A tryptophan, set in a helix among hydrophobic side chains, is the landmark of this site on a TetR/AcrR family transcriptional regulator C-terminal domain-containing protein from Pseudomonadota. The binder is a 92-residue miniprotein. Every structure and binding outcome here comes from prediction, and none has been measured.

Target sequence: VYNHFASKDELFTAILWQLFEASQALDIVPYDPARPLRDQLLVFAARKMRLLDDPGFIDLSRVAMAELVHTPERARAMMYKLAEKEEGLTGWIRAAQADGRLREGMPPAEAAQQLQAMLKAFAFWPQITFGQPPLSPAQQQQVMHDCVDMFLA

Starting binder sequence: MDEFEKEYFSFIKDKEISEEAKKAVRNIFKKLKKTKFKTKIMRYIYGSSFVQLLKLLKKNKGEKKLSKEDEIAVKRFQAHLLLYENGLDPIF

A model of the two together, with the target as the first chain:
Amino acid sequence: VYNHFASKDELFTAILWQLFEASQALDIVPYDPARPLRDQLLVFAARKMRLLDDPGFIDLSRVAMAELVHTPERARAMMYKLAEKEEGLTGWIRAAQADGRLREGMPPAEAAQQLQAMLKAFAFWPQITFGQPPLSPAQQQQVMHDCVDMFLA
Amino acid sequence: MDEFEKEYFSFIKDKEISEEAKKAVRNIFKKLKKTKFKTKIMRYIYGSSFVQLLKLLKKNKGEKKLSKEDEIAVKRFQAHLLLYENGLDPIF
């Protein structure tokens, strides 16, 4: 498969697809109206943290970042196609809002992006941009709980 | 005034910090100020990341040129902000 890329642009597109699919393939926790929202969101957060702690994901992310400064408009066009499918956390948030258990102050996709951005602010961007060491397991637990609690507050 | 603004002005006024470092962060600061963040939390996240960059650059006070590591950090922060501006942060 790798040897079939006809150009650098095709390789970059494949890399972005792989990153996006990895982020979208996080196990979707079906919304359960009988369980606490916090417990359900912690399952998602734990899976996101495992992805962000994966050296392969980190390495590929650095390659993608190096290219994105040169081709943001093409990356944006590709993301438009990817947005055809609703990602699982967005669907979970929509269901919780419709069930009246989660406030409706923010569109579901924006709320999903905000929770993920909060996790990445501690567990991804400092490592990627500034070379900080990965979070310890104890730090990961603290970040997950703090971010979910902030999201639900 | 946001924390990142206070930290920026303190950074720019520090006589021990090189003009090369000040120039690099001045352009980023202008862009960060223009960015339309959808929420206060998103603004806080990017502002905090900018403060982390400032702290990193302060470690090399007295140097006339940015180290290779500092140049990379500046570029990566710029890429991070550019991802947000283009709606590309969901890739990760």

The landmark is target Trp125. The binder meets the target through its third and fourth helices, the loop before the third, and its C-terminal tail. Each trial changes binder residues in the working design, the best so far, and is judged against it.

## Trial 1: Gln52 and Arg76

What happens on changing Gln52 to Met and Arg76 to Leu? Predicted affinity is far lower, and the starting design stays. Gln52, in helix 3, lies against target Phe130. Arg76, in helix 4, touches target Thr129 and hydrogen-bonds to the backbone of target Ile128, though it sits near the like charge of target Arg62. Leucine cannot make that bond, but the variant has no reliable placement on the target, so the cause is uncertain.

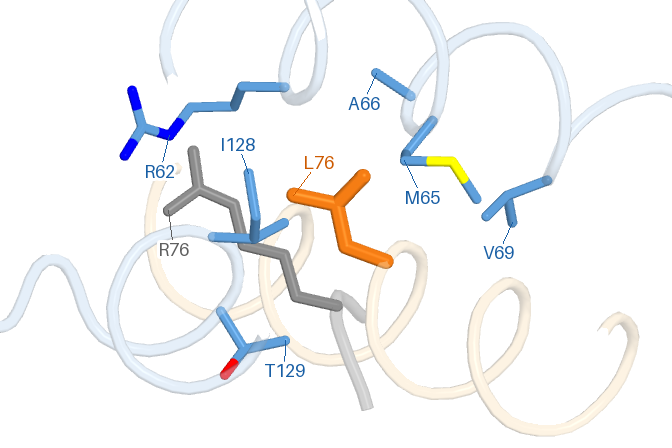
Arg76 to Leu, with the old side chain gray, the new one orange and target residues, including Arg62, Ile128 and Thr129, blue. Dashes in these pictures mark polar contacts in a single prediction; the text counts only contacts that most of the models share.

## Trial 2: Met42 and Arg76

And if Met42 to Leu accompanies Arg76 to Leu? This pair also scores far below the start and is dropped. Met42, in helix 3, originally rests on target Ala117, but again no trustworthy complex emerges to show new contacts. Suspicion falls on the shared Leu76, though it has not been tested alone.

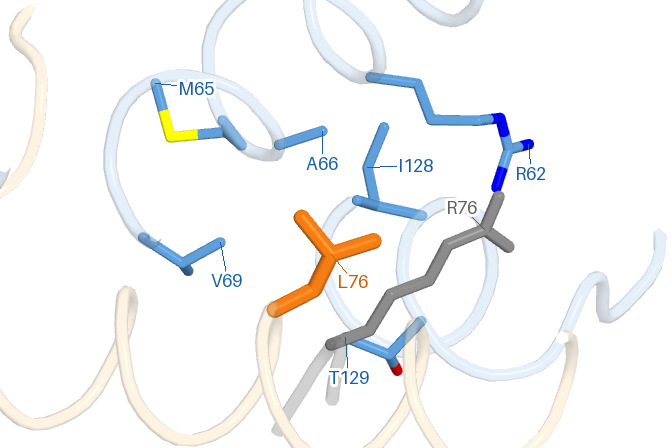
Arg76 to Leu beside target Arg62, Met65, Ile128 and Thr129.

## Trial 3: Ile72 and Arg76

How do Ile72 to Lys and Arg76 to Phe fare? Predicted affinity increases, and both enter the working design. Position 72, in helix 4, has no lasting target contact with either side chain. Phe76 gives up the hydrogen bond but lies against target Met65, Ile128 and Thr129, while binder Ala79 and Leu83 also reach Met65. A broad, uncharged ring plausibly suits this largely nonpolar patch and avoids repelling target Arg62, though Lys72 may contribute indirectly.

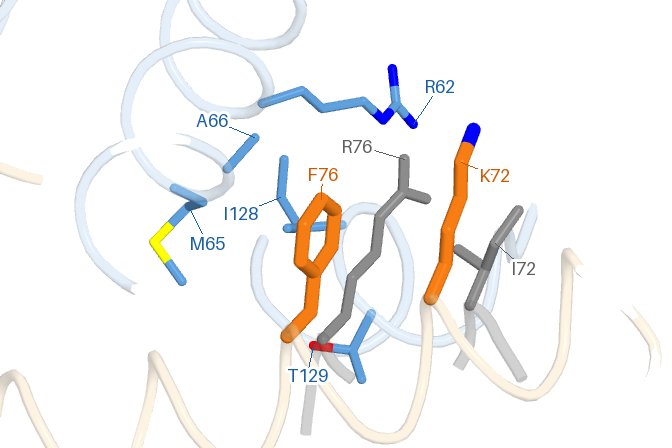
Arg76 to Phe and Ile72 to Lys, with target Met65, Ile128 and Thr129.

## Trial 4: Met42 and Leu82

What follows from Met42 to Leu with Leu82 to Trp? The variant is predicted to bind far worse and is set aside. Met42 touches target Gln114 and Ala117, whereas Leu42 holds no steady contact. In helix 4, position 82 trades target Pro72 for target Arg76. The whole binder shifts: its Tyr44 finds target Met118, Phe122 and Cys147, while its Lys38, Thr39 and Ile41 lose contacts with target Glu110 or Gln114. That displacement may explain the loss, but cannot be assigned to either change.

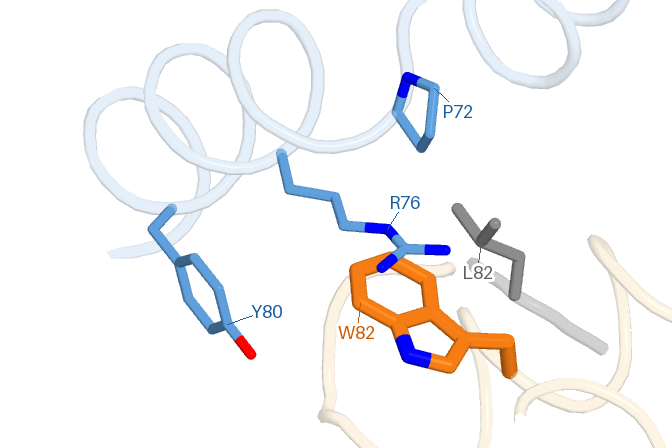
Leu82 to Trp near target Pro72, Arg76 and Tyr80.

## Trial 5: Met42 and Val51

What about Met42 to Leu with Val51 to Ile? Predicted affinity is essentially unchanged, so the working design stands. Leu42 only grazes target Gln113, Gln114 and Ala117, and position 51, in helix 3, has no steady contact before or after. Binder Phe92 loses a backbone hydrogen bond to target Ser23. Leu42 appears tolerable here, so it is unlikely to explain the preceding drop alone.

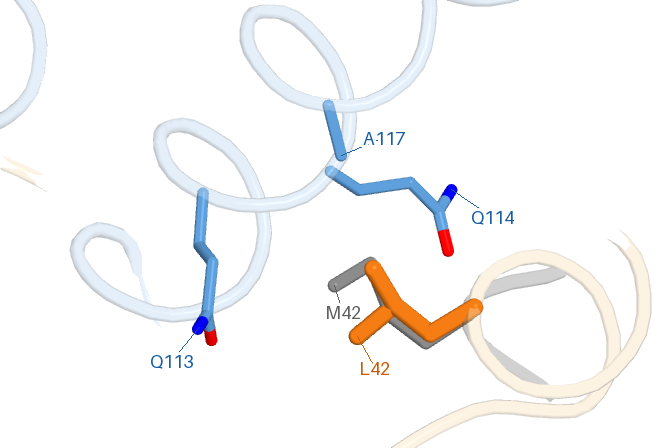
Met42 to Leu alongside target Gln113, Gln114 and Ala117.

## Trial 6: Ile45 and Lys75

Where do Ile45 to Val and Lys75 to Tyr lead? Predicted affinity decreases sharply, and neither is kept. Ile45, in helix 3, covers target Ala117, Met118 and Ala121; the shorter valine reaches only Ala121. In helix 4, Lys75 merely brushes target Val69, while Tyr75 presses on it and on target Ala66, hydrogen-bonding to the latter's backbone. Binder His80 switches its hydrogen bond from target Trp125 to Thr129. The new contacts apparently fail to repay the thinner packing and rearrangement.

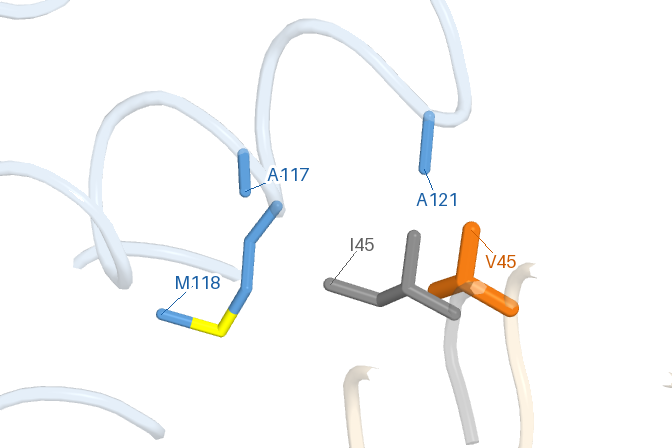
Ile45 to Val facing target Ala117, Met118 and Ala121.

## Trial 7: Ile45 and Phe76

How does Ile45 to Val do with Phe76 to Tyr? It scores below the working design, which remains in place. Val45 now scarcely reaches even target Ala121, while Tyr76 keeps the ring's contacts with target Met65, Ile128 and Thr129. The visible loss is at 45, suggesting that isoleucine's extra carbon helps fill this nonpolar spot, although tyrosine's hydroxyl could carry its own cost.

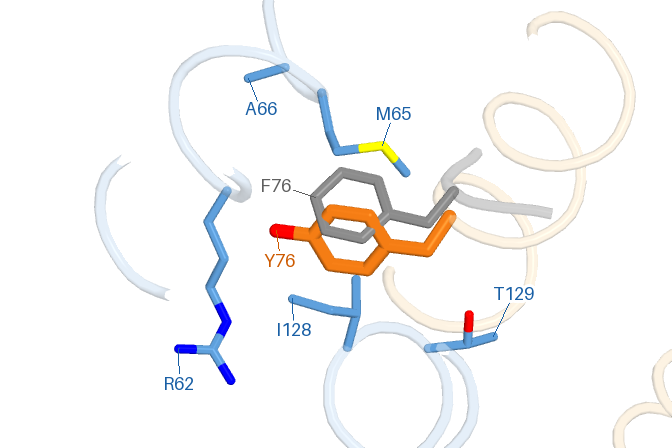
Phe76 to Tyr among target Met65, Ile128 and Thr129.

## Trial 8: Phe77 and His80

What comes of Phe77 to Tyr and His80 to Lys, both in helix 4? Predicted affinity is much lower, and both are discarded. Position 77 loses its faint contact with target Thr129. Lys80 still lies against target Trp125 but lacks histidine's hydrogen bond to it. Binder Thr39 also loses its bond to target Gln114, though binder Asp89 gains a salt bridge with target Lys120. A flexible, charged chain may be a poor substitute for a compact polar ring here.

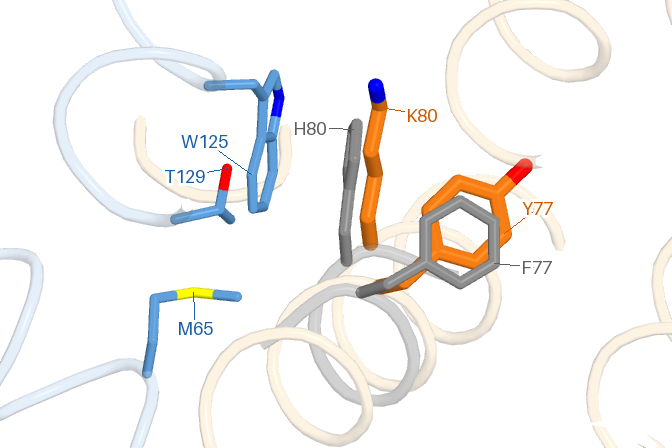
His80 to Lys and Phe77 to Tyr, with target Met65, Trp125 and Thr129.

## Trial 9: Ile12 and Leu82

What is the effect of Ile12 to Glu with Leu82 to Trp? This variant is predicted to bind better and becomes the working design. Position 12, in helix 1, makes no steady target contact either way. Where Leu82 touches only target Pro72, Trp82 spreads across target Pro72, Glu73, Ala75 and Arg76. Binder Lys75 and Phe76 gain target Val69, while binder Leu83 leaves target Met65 and Trp125. The broad indole plausibly helps by covering more of this helix. Yet trial 4 includes the same tryptophan, so its value seems to depend on the accompanying change and the binder's placement.

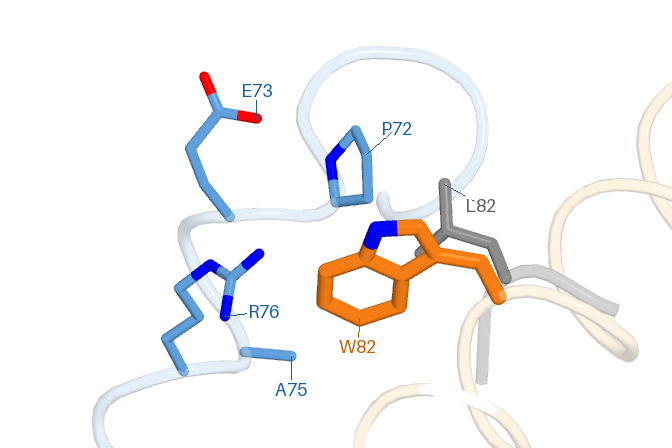
Leu82 to Trp against target Pro72, Glu73, Ala75 and Arg76.

## Trial 10: Leu88 and Phe92

In the tail, what do Leu88 to Phe and Phe92 to Ile do? Predicted affinity decreases, so the tail stays as it is. Phe92 nestles among target Leu19, Ser61, Ala64, Met65, Leu68, Phe124 and Trp125, and its backbone hydrogen-bonds to target Ser23 and Lys48. Ile92 retains only Met65. Position 88 keeps target Met79 but swaps target Ala75 and Met78 for Arg76 and Tyr80, and binder Ile91 loses target Leu16 and Leu19. The tail seems to come unseated, through either change or both.

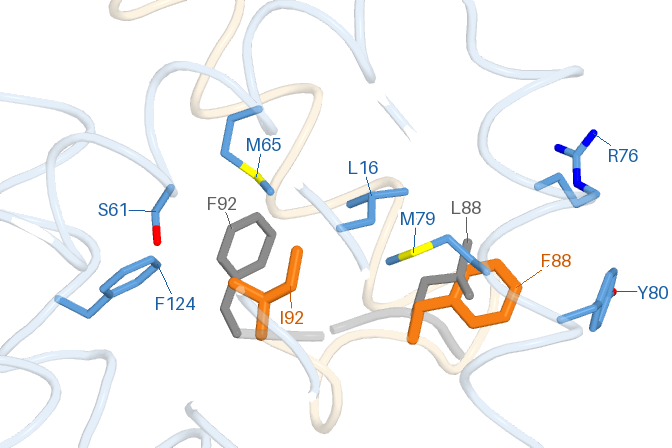
Phe92 to Ile and Leu88 to Phe, with target Met65, Arg76, Met79, Tyr80 and Phe124.

## Trial 11: Phe76 and His80

How does the design respond to Phe76 to Glu and His80 to Gln? It is predicted to bind worse, and the changes are dropped. Phe76 by now spans target Met65, Ala66, Val69, Ile128 and Thr129; Glu76 keeps only Thr129 and forms no salt bridge with target Arg62. Gln80 touches target Trp125 without the hydrogen bond. Both losses could matter, and a carboxylate is probably ill suited to this nonpolar patch.

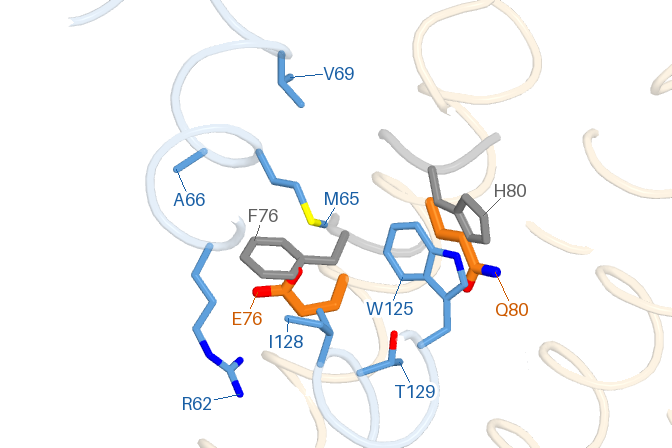
Phe76 to Glu and His80 to Gln near target Arg62, Trp125 and Thr129.

## Trial 12: Phe76 and Leu83

What results from Phe76 to Ile and Leu83 to Tyr? The pair scores far below the working design and is not kept. Ile76 loses target Val69 but adds target Arg62 and Trp125. Position 83, in helix 4, moves from target Leu68 to Met65, Met79 and Trp125. Contacts at the changed positions do not explain so large a drop. Binder Leu88 and Ile91 do lose some packing, so the bulkier tyrosine may be crowding the tail.

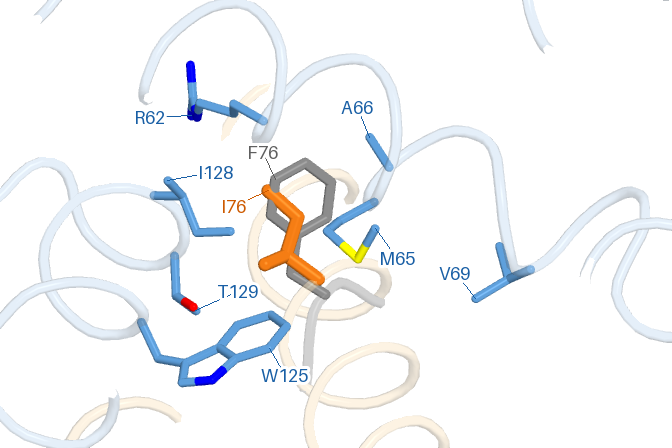
Phe76 to Ile amid target Arg62, Met65, Ala66, Trp125, Ile128 and Thr129.

## Trial 13: Phe76 and His80

And Phe76 to Ile with His80 to Leu? Predicted affinity is again far lower, leaving the working design untouched. Ile76 keeps target Ile128 and Thr129 and meets target Arg62, but abandons target Met65, Ala66 and Val69. Leu80 contacts target Met65, Trp125 and Ile128, yet cannot hydrogen-bond. Lysine, glutamine and leucine at 80 all lose the bond to Trp125, which suggests it matters, though each comes with another change.

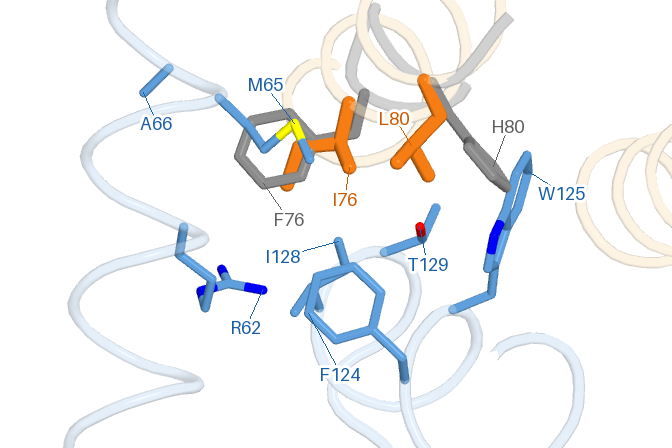
Phe76 to Ile and His80 to Leu, with target Arg62, Met65, Trp125 and Ile128.

## Trial 14: Leu83 and Asn86

What do Leu83 to Ile and Asn86 to Gly bring? Predicted affinity decreases, and neither carries forward. Ile83 keeps target Leu68 and adds target Met65 and Trp125. Asn86, late in helix 4, hydrogen-bonds to target Arg76, whereas Gly86 only skims target Met79. Binder Leu88 and Ile91 lose target Met78, and Phe92 its bond to target Ser23. Glycine may cost both a polar contact and the rigidity that positions the tail.

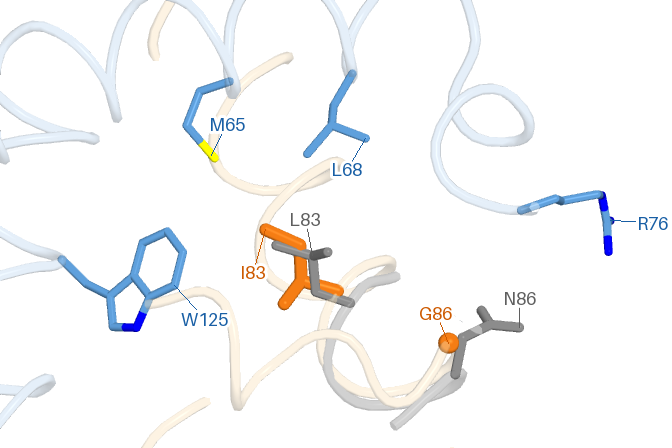
Leu83 to Ile and Asn86 to Gly, with target Met65, Leu68, Arg76 and Trp125.

## Trial 15: Phe76 and Trp82

How do Phe76 to Leu and Trp82 to Met compare? They score below the working design, so both rings stay. Leu76 holds only target Met65 and Thr129. Met82 keeps target Pro72 and finds target Leu68, but gives up target Glu73, Ala75 and Arg76. Both replacements remain hydrophobic, suggesting that breadth and shape matter too, though their effects cannot be separated.

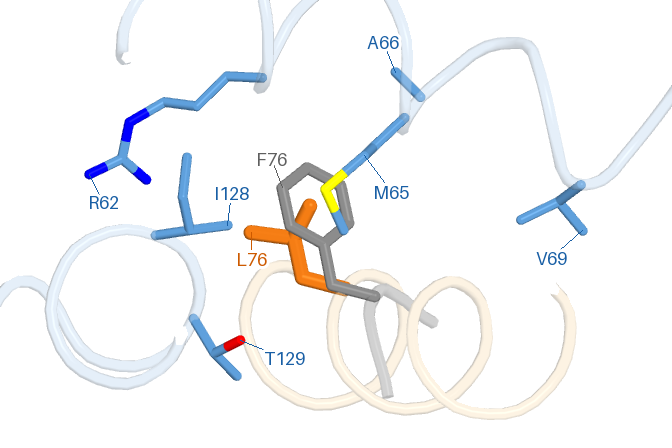
Phe76 to Leu near target Met65, Val69, Ile128 and Thr129.

## Trial 16: Glu69 and Phe92

What is the outcome of Glu69 to Asp with Phe92 to Ala? The variant is predicted to bind much worse and is discarded. Position 69, in helix 4, has no steady target contact in either form. Ala92 keeps the backbone bond to target Lys48 and touches target Phe57 and Phe124, but loses the ring's other contacts and the bond to target Ser23. Binder Asn86 also loses its bond to target Arg76. The likeliest cause is that a methyl group cannot fill this hydrophobic pocket.

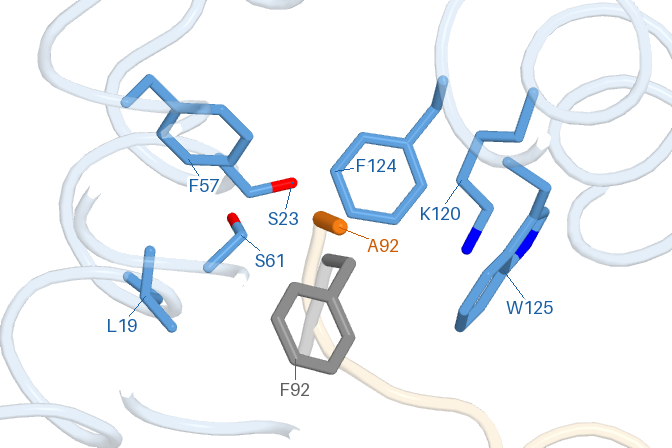
Phe92 to Ala among target Leu19, Ser23, Phe57, Phe124 and Trp125.

The best design overall comes from trial 9 and carries Ile12 to Glu, Ile72 to Lys, Arg76 to Phe and Leu82 to Trp. It is predicted to bind far better than the start, with a confidently modelled interface.

Final binder sequence: MDEFEKEYFSFEKDKEISEEAKKAVRNIFKKLKKTKFKTKIMRYIYGSSFVQLLKLLKKNKGEKKLSKEDEKAVKFFQAHLWLYENGLDPIF

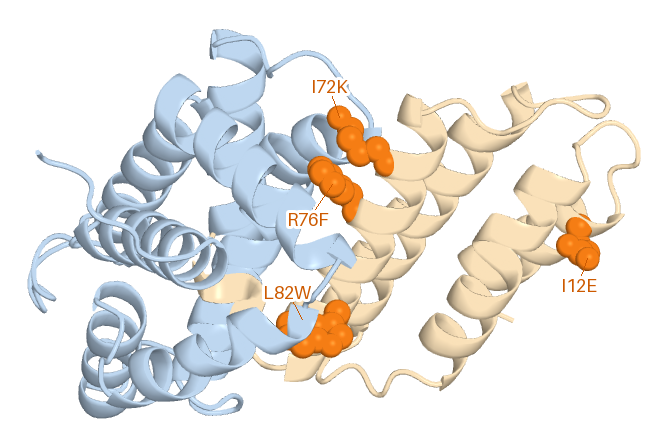
The final complex, with the target pale blue, the binder pale orange and side chains that differ from the start as orange spheres.

Since changes always come in pairs, preferences at single positions are inferences. The predictions favor aromatic side chains at the binder's main anchors: Phe76 over target Met65, Val69 and Ile128, Trp82 along the target helix from Pro72 to Arg76, and Phe92 in the pocket beside target Phe124 and Trp125. They favor hydrogen bonds from binder His80 to target Trp125 and from binder Asn86 to target Arg76. Nonpolar support comes from binder Ile45 over target Ala117, Met118 and Ala121, and from binder Leu83, Leu88 and Ile91 in and near the tail.

The predictions weigh against charged or aliphatic residues at binder position 76, smaller side chains at 45 or 92, replacing His80, and glycine at 86. They also disfavor added bulk whose new contacts come at the cost of the tail's packing or the binder's placement.